An arginine on a helix of the target, a bacterial DUF4276 family protein, sits where the first and third binding loops of a nanobody meet. Every structure and binding outcome described here is computed, and none has been measured in the laboratory.

Target sequence: MKRELVVLVADADAEAVVGTLLSKRHKSLGIKPMMEGKDFVIHKHPNRDSGVRTGAVDFLRPFQRDFRRALVIFDHKGCGAEGKNPQDLEHKLEQELKRNGWRDRCAVIVIEPELEAWVWASLHHIARVAGLTIEDLQGILAKYPKNNLGKPVEPKEAWREVLRRGGRKPSAKIFGELAEGVSLSKCQDRAFRKLVAVLRSWFPS

Starting nanobody: QVQLVESGGGLVQAEGSLRLSCLVSGDAKDLFVIGWYRQAPGKQREFVARIIDGTLIDYADSVRGRFTISKDNSKKTLYLQMGSLQPEDTAVYYCRLVDLEDYWGQGTQVTVSS

The predicted pose of the binder on its target:
Amino acid sequence: MKRELVVLVADADAEAVVGTLLSKRHKSLGIKPMMEGKDFVIHKHPNRDSGVRTGAVDFLRPFQRDFRRALVIFDHKGCGAEGKNPQDLEHKLEQELKRNGWRDRCAVIVIEPELEAWVWASLHHIARVAGLTIEDLQGILAKYPKNNLGKPVEPKEAWREVLRRGGRKPSAKIFGELAEGVSLSKCQDRAFRKLVAVLRSWFPS
Amino acid sequence: QVQLVESGGGLVQAEGSLRLSCLVSGDAKDLFVIGWYRQAPGKQREFVARIIDGTLIDYADSVRGRFTISKDNSKKTLYLQMGSLQPEDTAVYYCRLVDLEDYWGQGTQVTVSS
């Protein structure tokens, strides 16, 4: 019996987000419930984002017969090809996977600029998780240039300041907490919308 | 704000061909996952074909090799070229666009006579 999904990510933070979305947010995503181990497995590449980008084909080759689908996620920042736009990187790697045994059973998600961009989808949820007031959070955000979605251009730096002010250390657990409670409809980042669309298409409820 | 309108259905004899179109209108920013489903009388709606982000294409086994899905991003139009049609392909064909929300067209009837 083939399992449904193998996921390759760059680090523990992305692992926590994806694992939480699949196992605890299935109703919000509009997908069937999935159990880690039984239905999906998440692997981290030892060389992080650049290792995921350059090594996904080789890394995933032994899983082709045991998994129906493959999902590859890495940050644009740190991937070693930042001069190319995220969608071109996605398409290039998808074609390499297709040519190397995955055919059309795969998808690649490149986060612009990095996973922390998804943190900034809801200020109220961030404030609650970080233990800050909305006023404190807005004061921090005022220091950072914003993109077209109103998010910090440097979302990791802004996020680290939020955690420091709230007296919390960065951890994968915090990313799991964020993913568990965030309003998914408020995250309008292209990469997140692609991820959700792919999951809803592959694993309908 | 997003609307999908199918066209191109009709009556065709077995072994014939049809081309379905799906026009996407409104505020669709991206066509990440767009595809075709069908529903025969008395049966559940079933997957036919889809495109993921323009380059990855998936087909139901029952249509692989006979049907070809494509899209034209400049016209915001999805196509399904159906060849070697059989009576079992008789159904209402629906276009579906998947993003954070799920959008369906009204359907177009395809009837294949023996």

Numbering runs sequentially along each chain and follows no antibody scheme. The target's arginine, Arg193, forms salt bridges with binder Asp30 in CDR1 and Asp99 in CDR3, while binder Phe32 and Leu100 lie against it. CDR2 covers the neighbouring target surface, including Arg69, His91, Asp104 and Trp202. Each step modifies the running best, initially the starting nanobody.

The first step puts glutamine in place of binder Asp30, leucine in place of Val98, and tryptophan in place of both Asp58 and Asp102. The model's output is impaired binding. Gln30 gives up the salt bridge to target Arg193, and Trp58 the one to target Arg69. Trp58 does settle against target Asp104, Val198, Ser201 and Trp202, but the binder shifts, Leu98 only grazes the helix, and Trp102 finds no lasting partner. The added packing apparently cannot repay these losses.

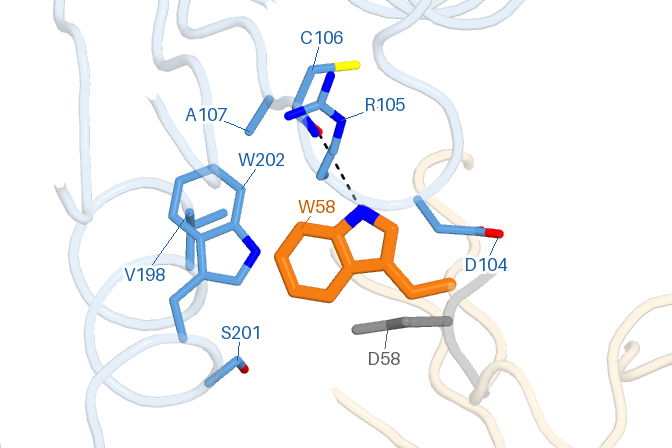
Tryptophan (orange) in place of binder Asp58 (gray), with target residues including Asp104, Cys106, Val198 and Trp202 in blue. Here and below, any dashes link polar atoms that lie close in one sampled model; the description keeps to bonds found in a majority of the models.

Carrying tryptophan in place of both Asp53 and Asp58, the binder is predicted to interact far more weakly than the running best. Asp53 hydrogen-bonds to target Gln87 and His91 and pairs with target Lys194, so this step removes both of CDR2's salt-bridging acids and adds bulk. The variant cannot be placed reliably, leaving its contacts unknown.

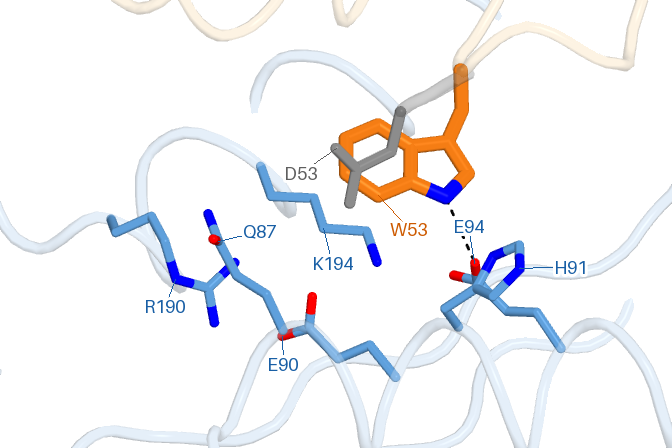
Tryptophan in place of binder Asp53, with target Gln87, His91, Arg190 and Lys194.

Our model suggests that glutamate in place of binder Phe32, with tyrosine in place of Ile52, greatly hinders recognition. Phe32 rests on target Arg190, Arg193 and Lys194, and Ile52 on target Trp202. An acid might seem suited to those basic residues, but their long hydrocarbon stems also offer a nonpolar surface. Losing that packing or crowding the target tryptophan could be responsible, though no dependable pose emerges to tell us.

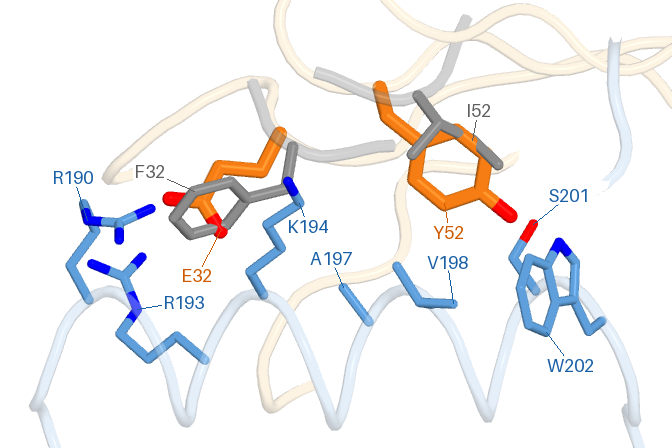
Glutamate in place of binder Phe32 and tyrosine in place of Ile52, with target Arg190, Arg193, Lys194 and Trp202.

What aspartate in place of binder Lys29 produces is far weaker predicted binding. This CDR1 lysine only brushes target Arg193, and the variant has no trustworthy pose. The contacts do not explain so large an effect.

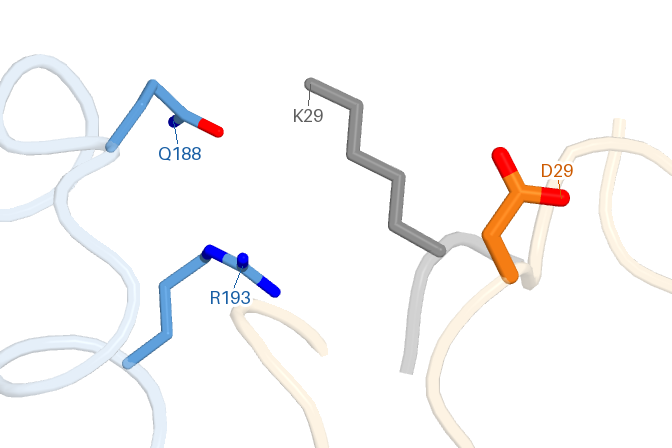
Aspartate in place of binder Lys29, overlaid on the earlier pose, with target Gln188 and Arg193.

For lysine in place of binder Ile57 and aspartate in place of Leu100, the model returns severely impaired binding. Leu100 nestles among target Ser185, Phe192, Arg193 and Val196, whereas Asp100 holds on to nothing, plausibly because burying a charge in this largely nonpolar patch is costly. The binder also shifts, and position 57 loses its backbone hydrogen bond to target Asp104, so the blame may be shared.

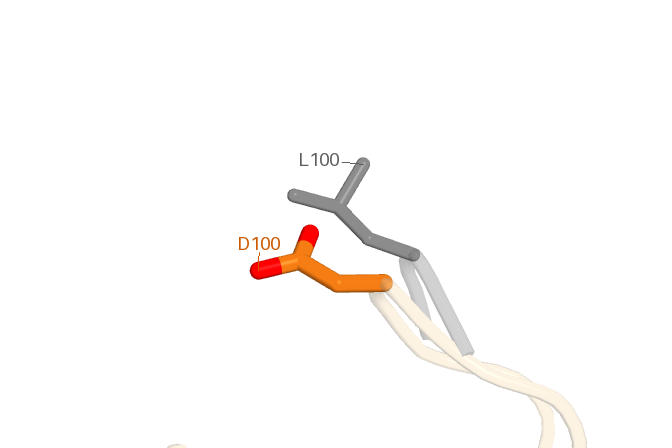
Aspartate in place of binder Leu100, with the earlier binder overlaid on the new pose.

With glutamate in place of both Asp30 and Asp58, the binder forms a stronger modelled interaction than the running best. Glu58 keeps the salt bridge to target Arg69 and, one carbon longer, also hydrogen-bonds to target Trp202. Glu30 gives up its salt bridge and merely skims target Arg190 and Arg193, while binder Thr55 gains contacts with target His91 and Glu94. The gains cluster in CDR2, though neither substitution is tested alone. Both are carried forward.

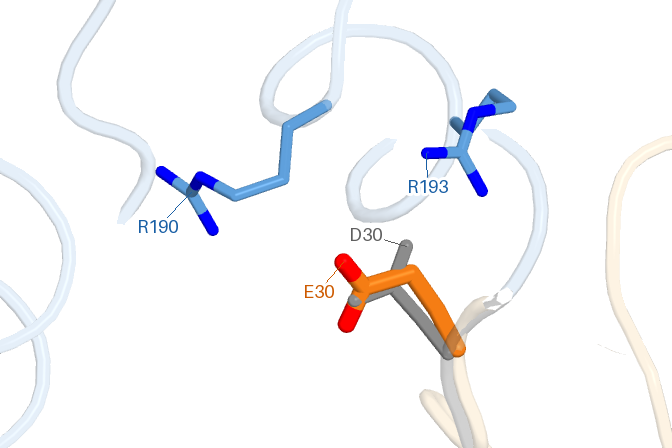
Glutamate in place of binder Asp30, with target Arg190 and Arg193.

The model suggests that tyrosine in place of binder Asp53, with aspartate in place of Glu101, strongly hinders recognition. Tyr53 still lies against target Gln87, His91 and Lys194, but without the aspartate's hydrogen bonds and salt bridge. Position 101 remains marginal, yet neighbouring binder Asp102 loses a salt bridge to target Arg200. The damage could come from either loop.

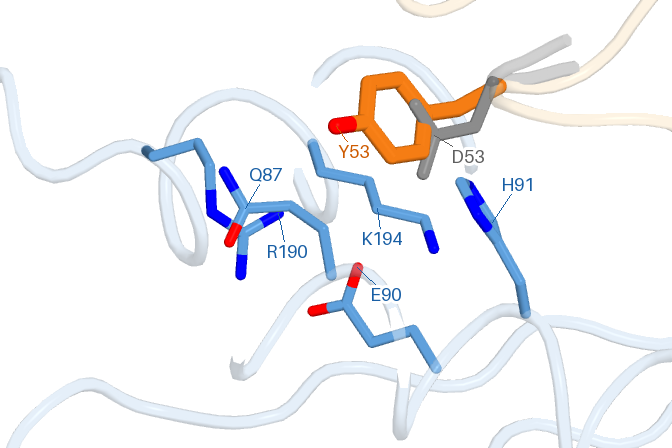
Tyrosine in place of binder Asp53, with target Gln87, His91 and Lys194.

What glycine in place of binder Glu30 and leucine in place of Phe32 produce is much weaker computed binding. Leu32 keeps target Arg193 and Lys194 but not Arg190, Gly30 makes no persistent contact, and binder Leu100 slips from target Ser185. Glycine may make CDR1 too flexible, but this step alone cannot separate the substitutions.

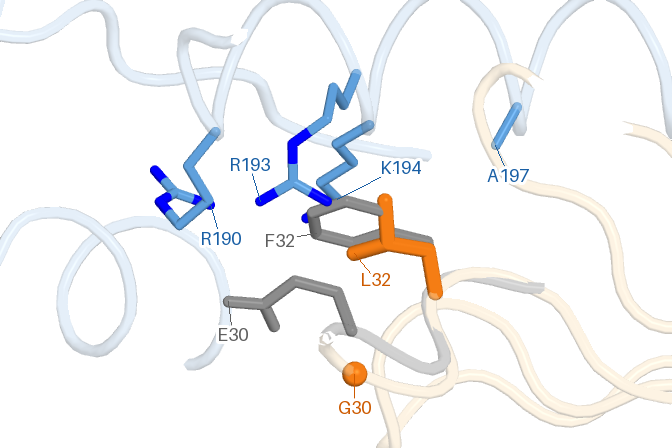
Leucine in place of binder Phe32 and glycine in place of Glu30, with target Arg190, Arg193 and Lys194.

The next step puts aspartate in place of binder Phe32, asparagine in place of Ile57, tryptophan in place of Glu58 and glutamate in place of Asp102. The model reports greatly impaired binding. With no reliable pose, we know only what is removed, notably the ring lying on the target's basic helix and the acid linking target Arg69 and Trp202. Either loss could matter.

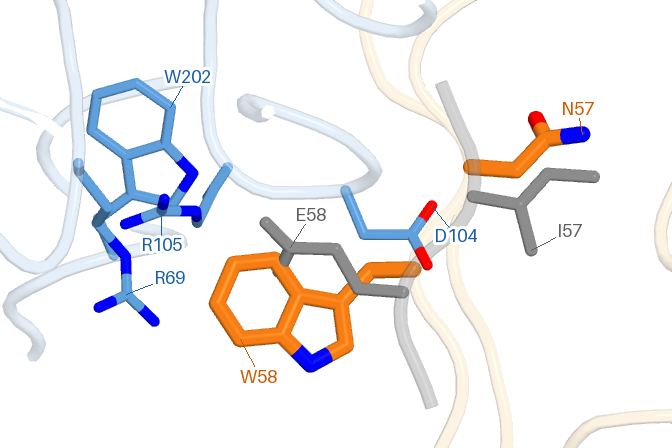
Tryptophan in place of binder Glu58 and asparagine in place of Ile57, with target Arg69, Asp104 and Trp202.

Carrying glutamate in place of both Asp53 and Asp99, lysine in place of Glu58 and methionine in place of Leu100, the binder is expected to bind more weakly than the running best. Lys58 brings a positive charge up to target Arg69, probably turning attraction into repulsion, and Met100 retains only target Val196 from the leucine's patch. The new glutamates still form salt bridges, but Glu53 lacks the hydrogen bonds to target Gln87 and His91, and binder Arg50 lets go of target Ser201.

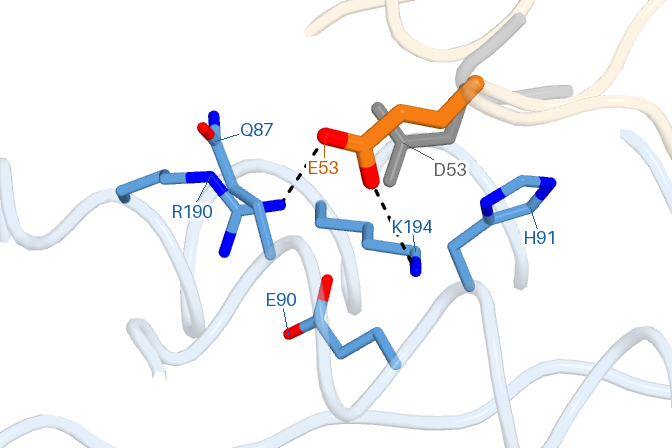
Glutamate in place of binder Asp53, with target Glu90, His91, Arg190 and Lys194.

Our model suggests that leucine in place of binder Phe32, on its own, enhances recognition. Leu32 lies on target Arg193 and Lys194, and new salt bridges join binder Glu30 to target Arg193 and binder Asp53 to target Arg190. The smaller side chain may leave the arginines freer to reach these acids. Leu32 joins the running best. The earlier variant with Gly30 and Leu32 differs from this one only at position 30, which implicates the glycine in that loss.

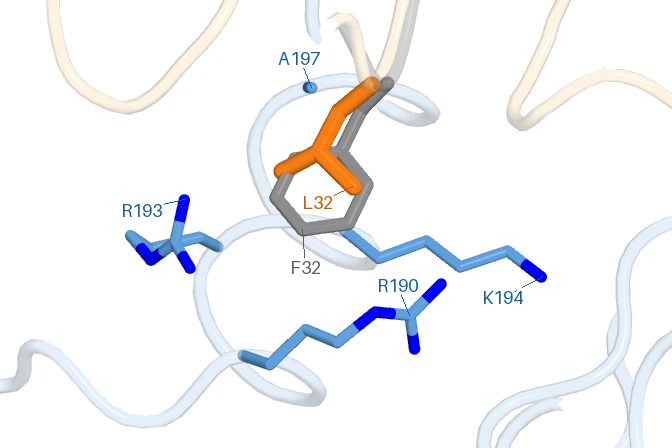
Leucine in place of binder Phe32, with target Arg190, Arg193, Lys194 and Ala197.

What valine in place of binder Thr55 produces is essentially unaltered predicted binding. Similar in shape but lacking a hydroxyl, valine stays against target His91, loses the hydrogen bond to target Glu94 and makes a backbone one to target Lys98. The exchange seems roughly even, and Thr55 stays.

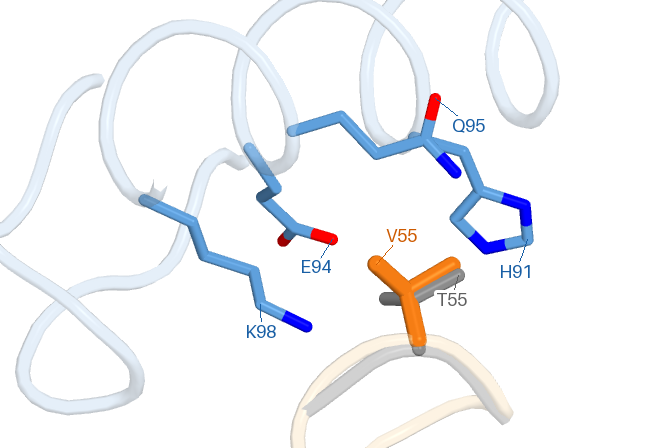
Valine in place of binder Thr55, with target His91, Glu94, Gln95 and Lys98.

For aspartate in place of binder Lys29, now on the updated running best, the model's output is sharply impaired binding. Here the lysine hydrogen-bonds to target Gln188 despite sitting near the like charge of target Arg193. Asp29 engages neither, and binder Leu56 loses touch with target Cys106. The missing hydrogen bond is at most a partial explanation, since the same substitution also fares badly in the starting design, which lacks that bond.

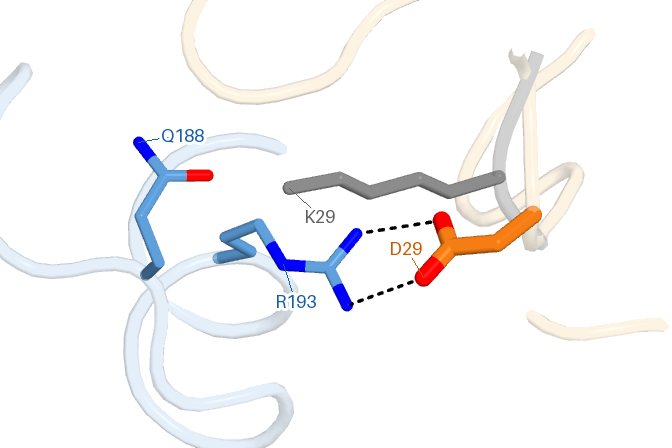
Aspartate in place of binder Lys29, with target Gln188 and Arg193.

Carrying valine in place of Asp53, aspartate in place of Gly54, isoleucine in place of Leu56 and leucine in place of Ile57, the binder forms a stronger predicted interaction than the running best. Val53 trades a polar network for simple packing against target Lys194, also removing a negative charge near target Glu90. Ile56 adds target Lys98 to its neighbours, Leu57 preserves the backbone bond to target Asp104, and Asp54 has no stable partner. Binder Ile52 and Thr55 gain contacts too, although Glu30 loses its bridge to target Arg193. A snugger CDR2 may outweigh the lost polar bonds, but no single substitution can claim the credit. All four are kept.

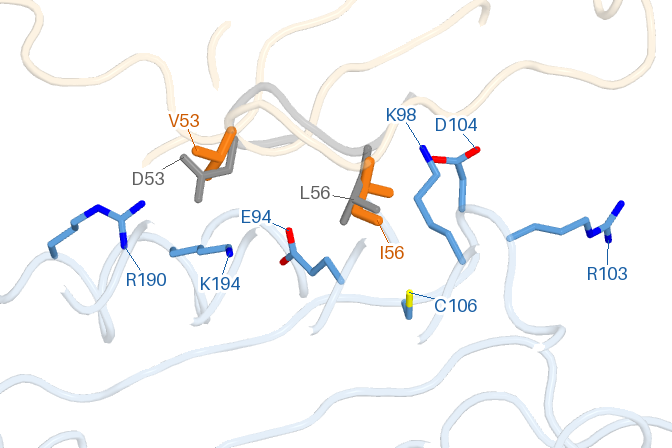
Isoleucine in place of binder Leu56 and valine in place of Asp53, with target Glu94, Lys98, Asp104, Cys106 and Lys194.

The model suggests that leucine in place of binder Arg50 severely hinders recognition. Although close to the positive charge of target Arg69, Arg50 leans on target Ser201 and hydrogen-bonds to its backbone. The shorter leucine scarcely reaches that serine, and its side chain cannot donate a hydrogen bond. These contacts appear to be worth more than relief from repulsion, and Arg50 stays.

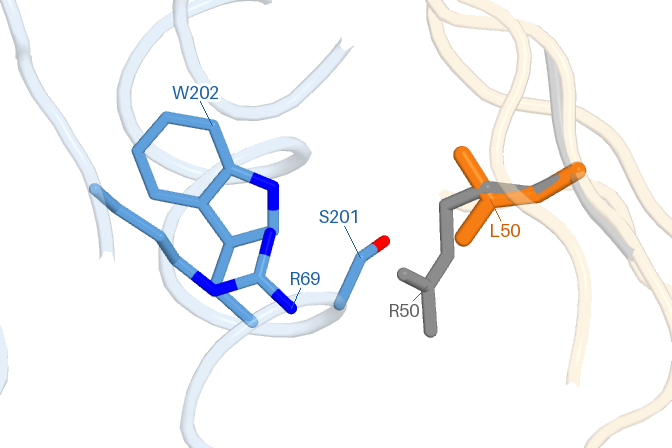
Leucine in place of binder Arg50, with target Arg69, Ser201 and Trp202.

The best design overall carries Glu30, Leu32, Val53, Asp54, Ile56, Leu57 and Glu58. It is predicted to bind far better than the starting nanobody, with a confidently modelled interface.

Final sequence: QVQLVESGGGLVQAEGSLRLSCLVSGDAKELLVIGWYRQAPGKQREFVARIIVDTILEYADSVRGRFTISKDNSKKTLYLQMGSLQPEDTAVYYCRLVDLEDYWGQGTQVTVSS

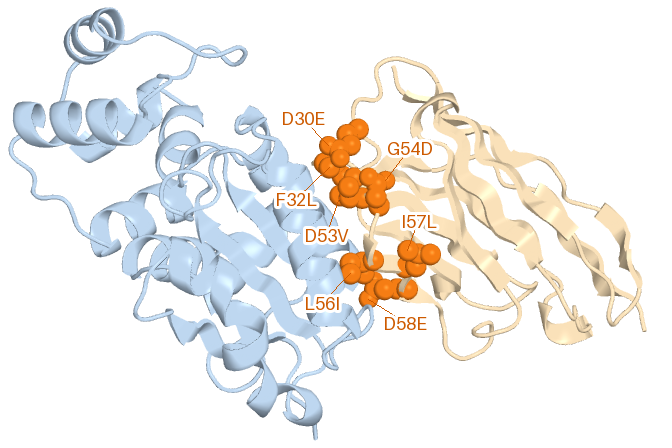
The whole final complex, with the target pale blue, the binder pale orange and side chains that differ from the start as orange spheres.

Along the target's basic helix, the predictions favor nonpolar packing bordered by acids. Binder Leu32 and Leu100 flank target Arg193, and binder Val33 and Val98 cover target Ala197. Around them, binder Glu30, Asp99 and Asp102 pair with target Arg190, Arg193 and Arg200, respectively.

In the binder's CDR2, they favor arginine at 50 for the backbone of target Ser201, and glutamate at 58 for target Arg69 and Trp202. Branched aliphatic side chains suit binder positions 52, 53, 56 and 57 as a set, with 57 bonding through its backbone, and either threonine or valine serves at 55.

The clearest things to avoid in the binder are aspartate at 29, glycine at 30 and leucine at 50. Combined substitutions also argue, less directly, against acids at 32 or 100, large aromatics at 53, and tryptophan or lysine at 58. Positive charge on this target is not reason enough to add an acid: the predictions favor acids that reach a partner while leaving the nonpolar packing intact.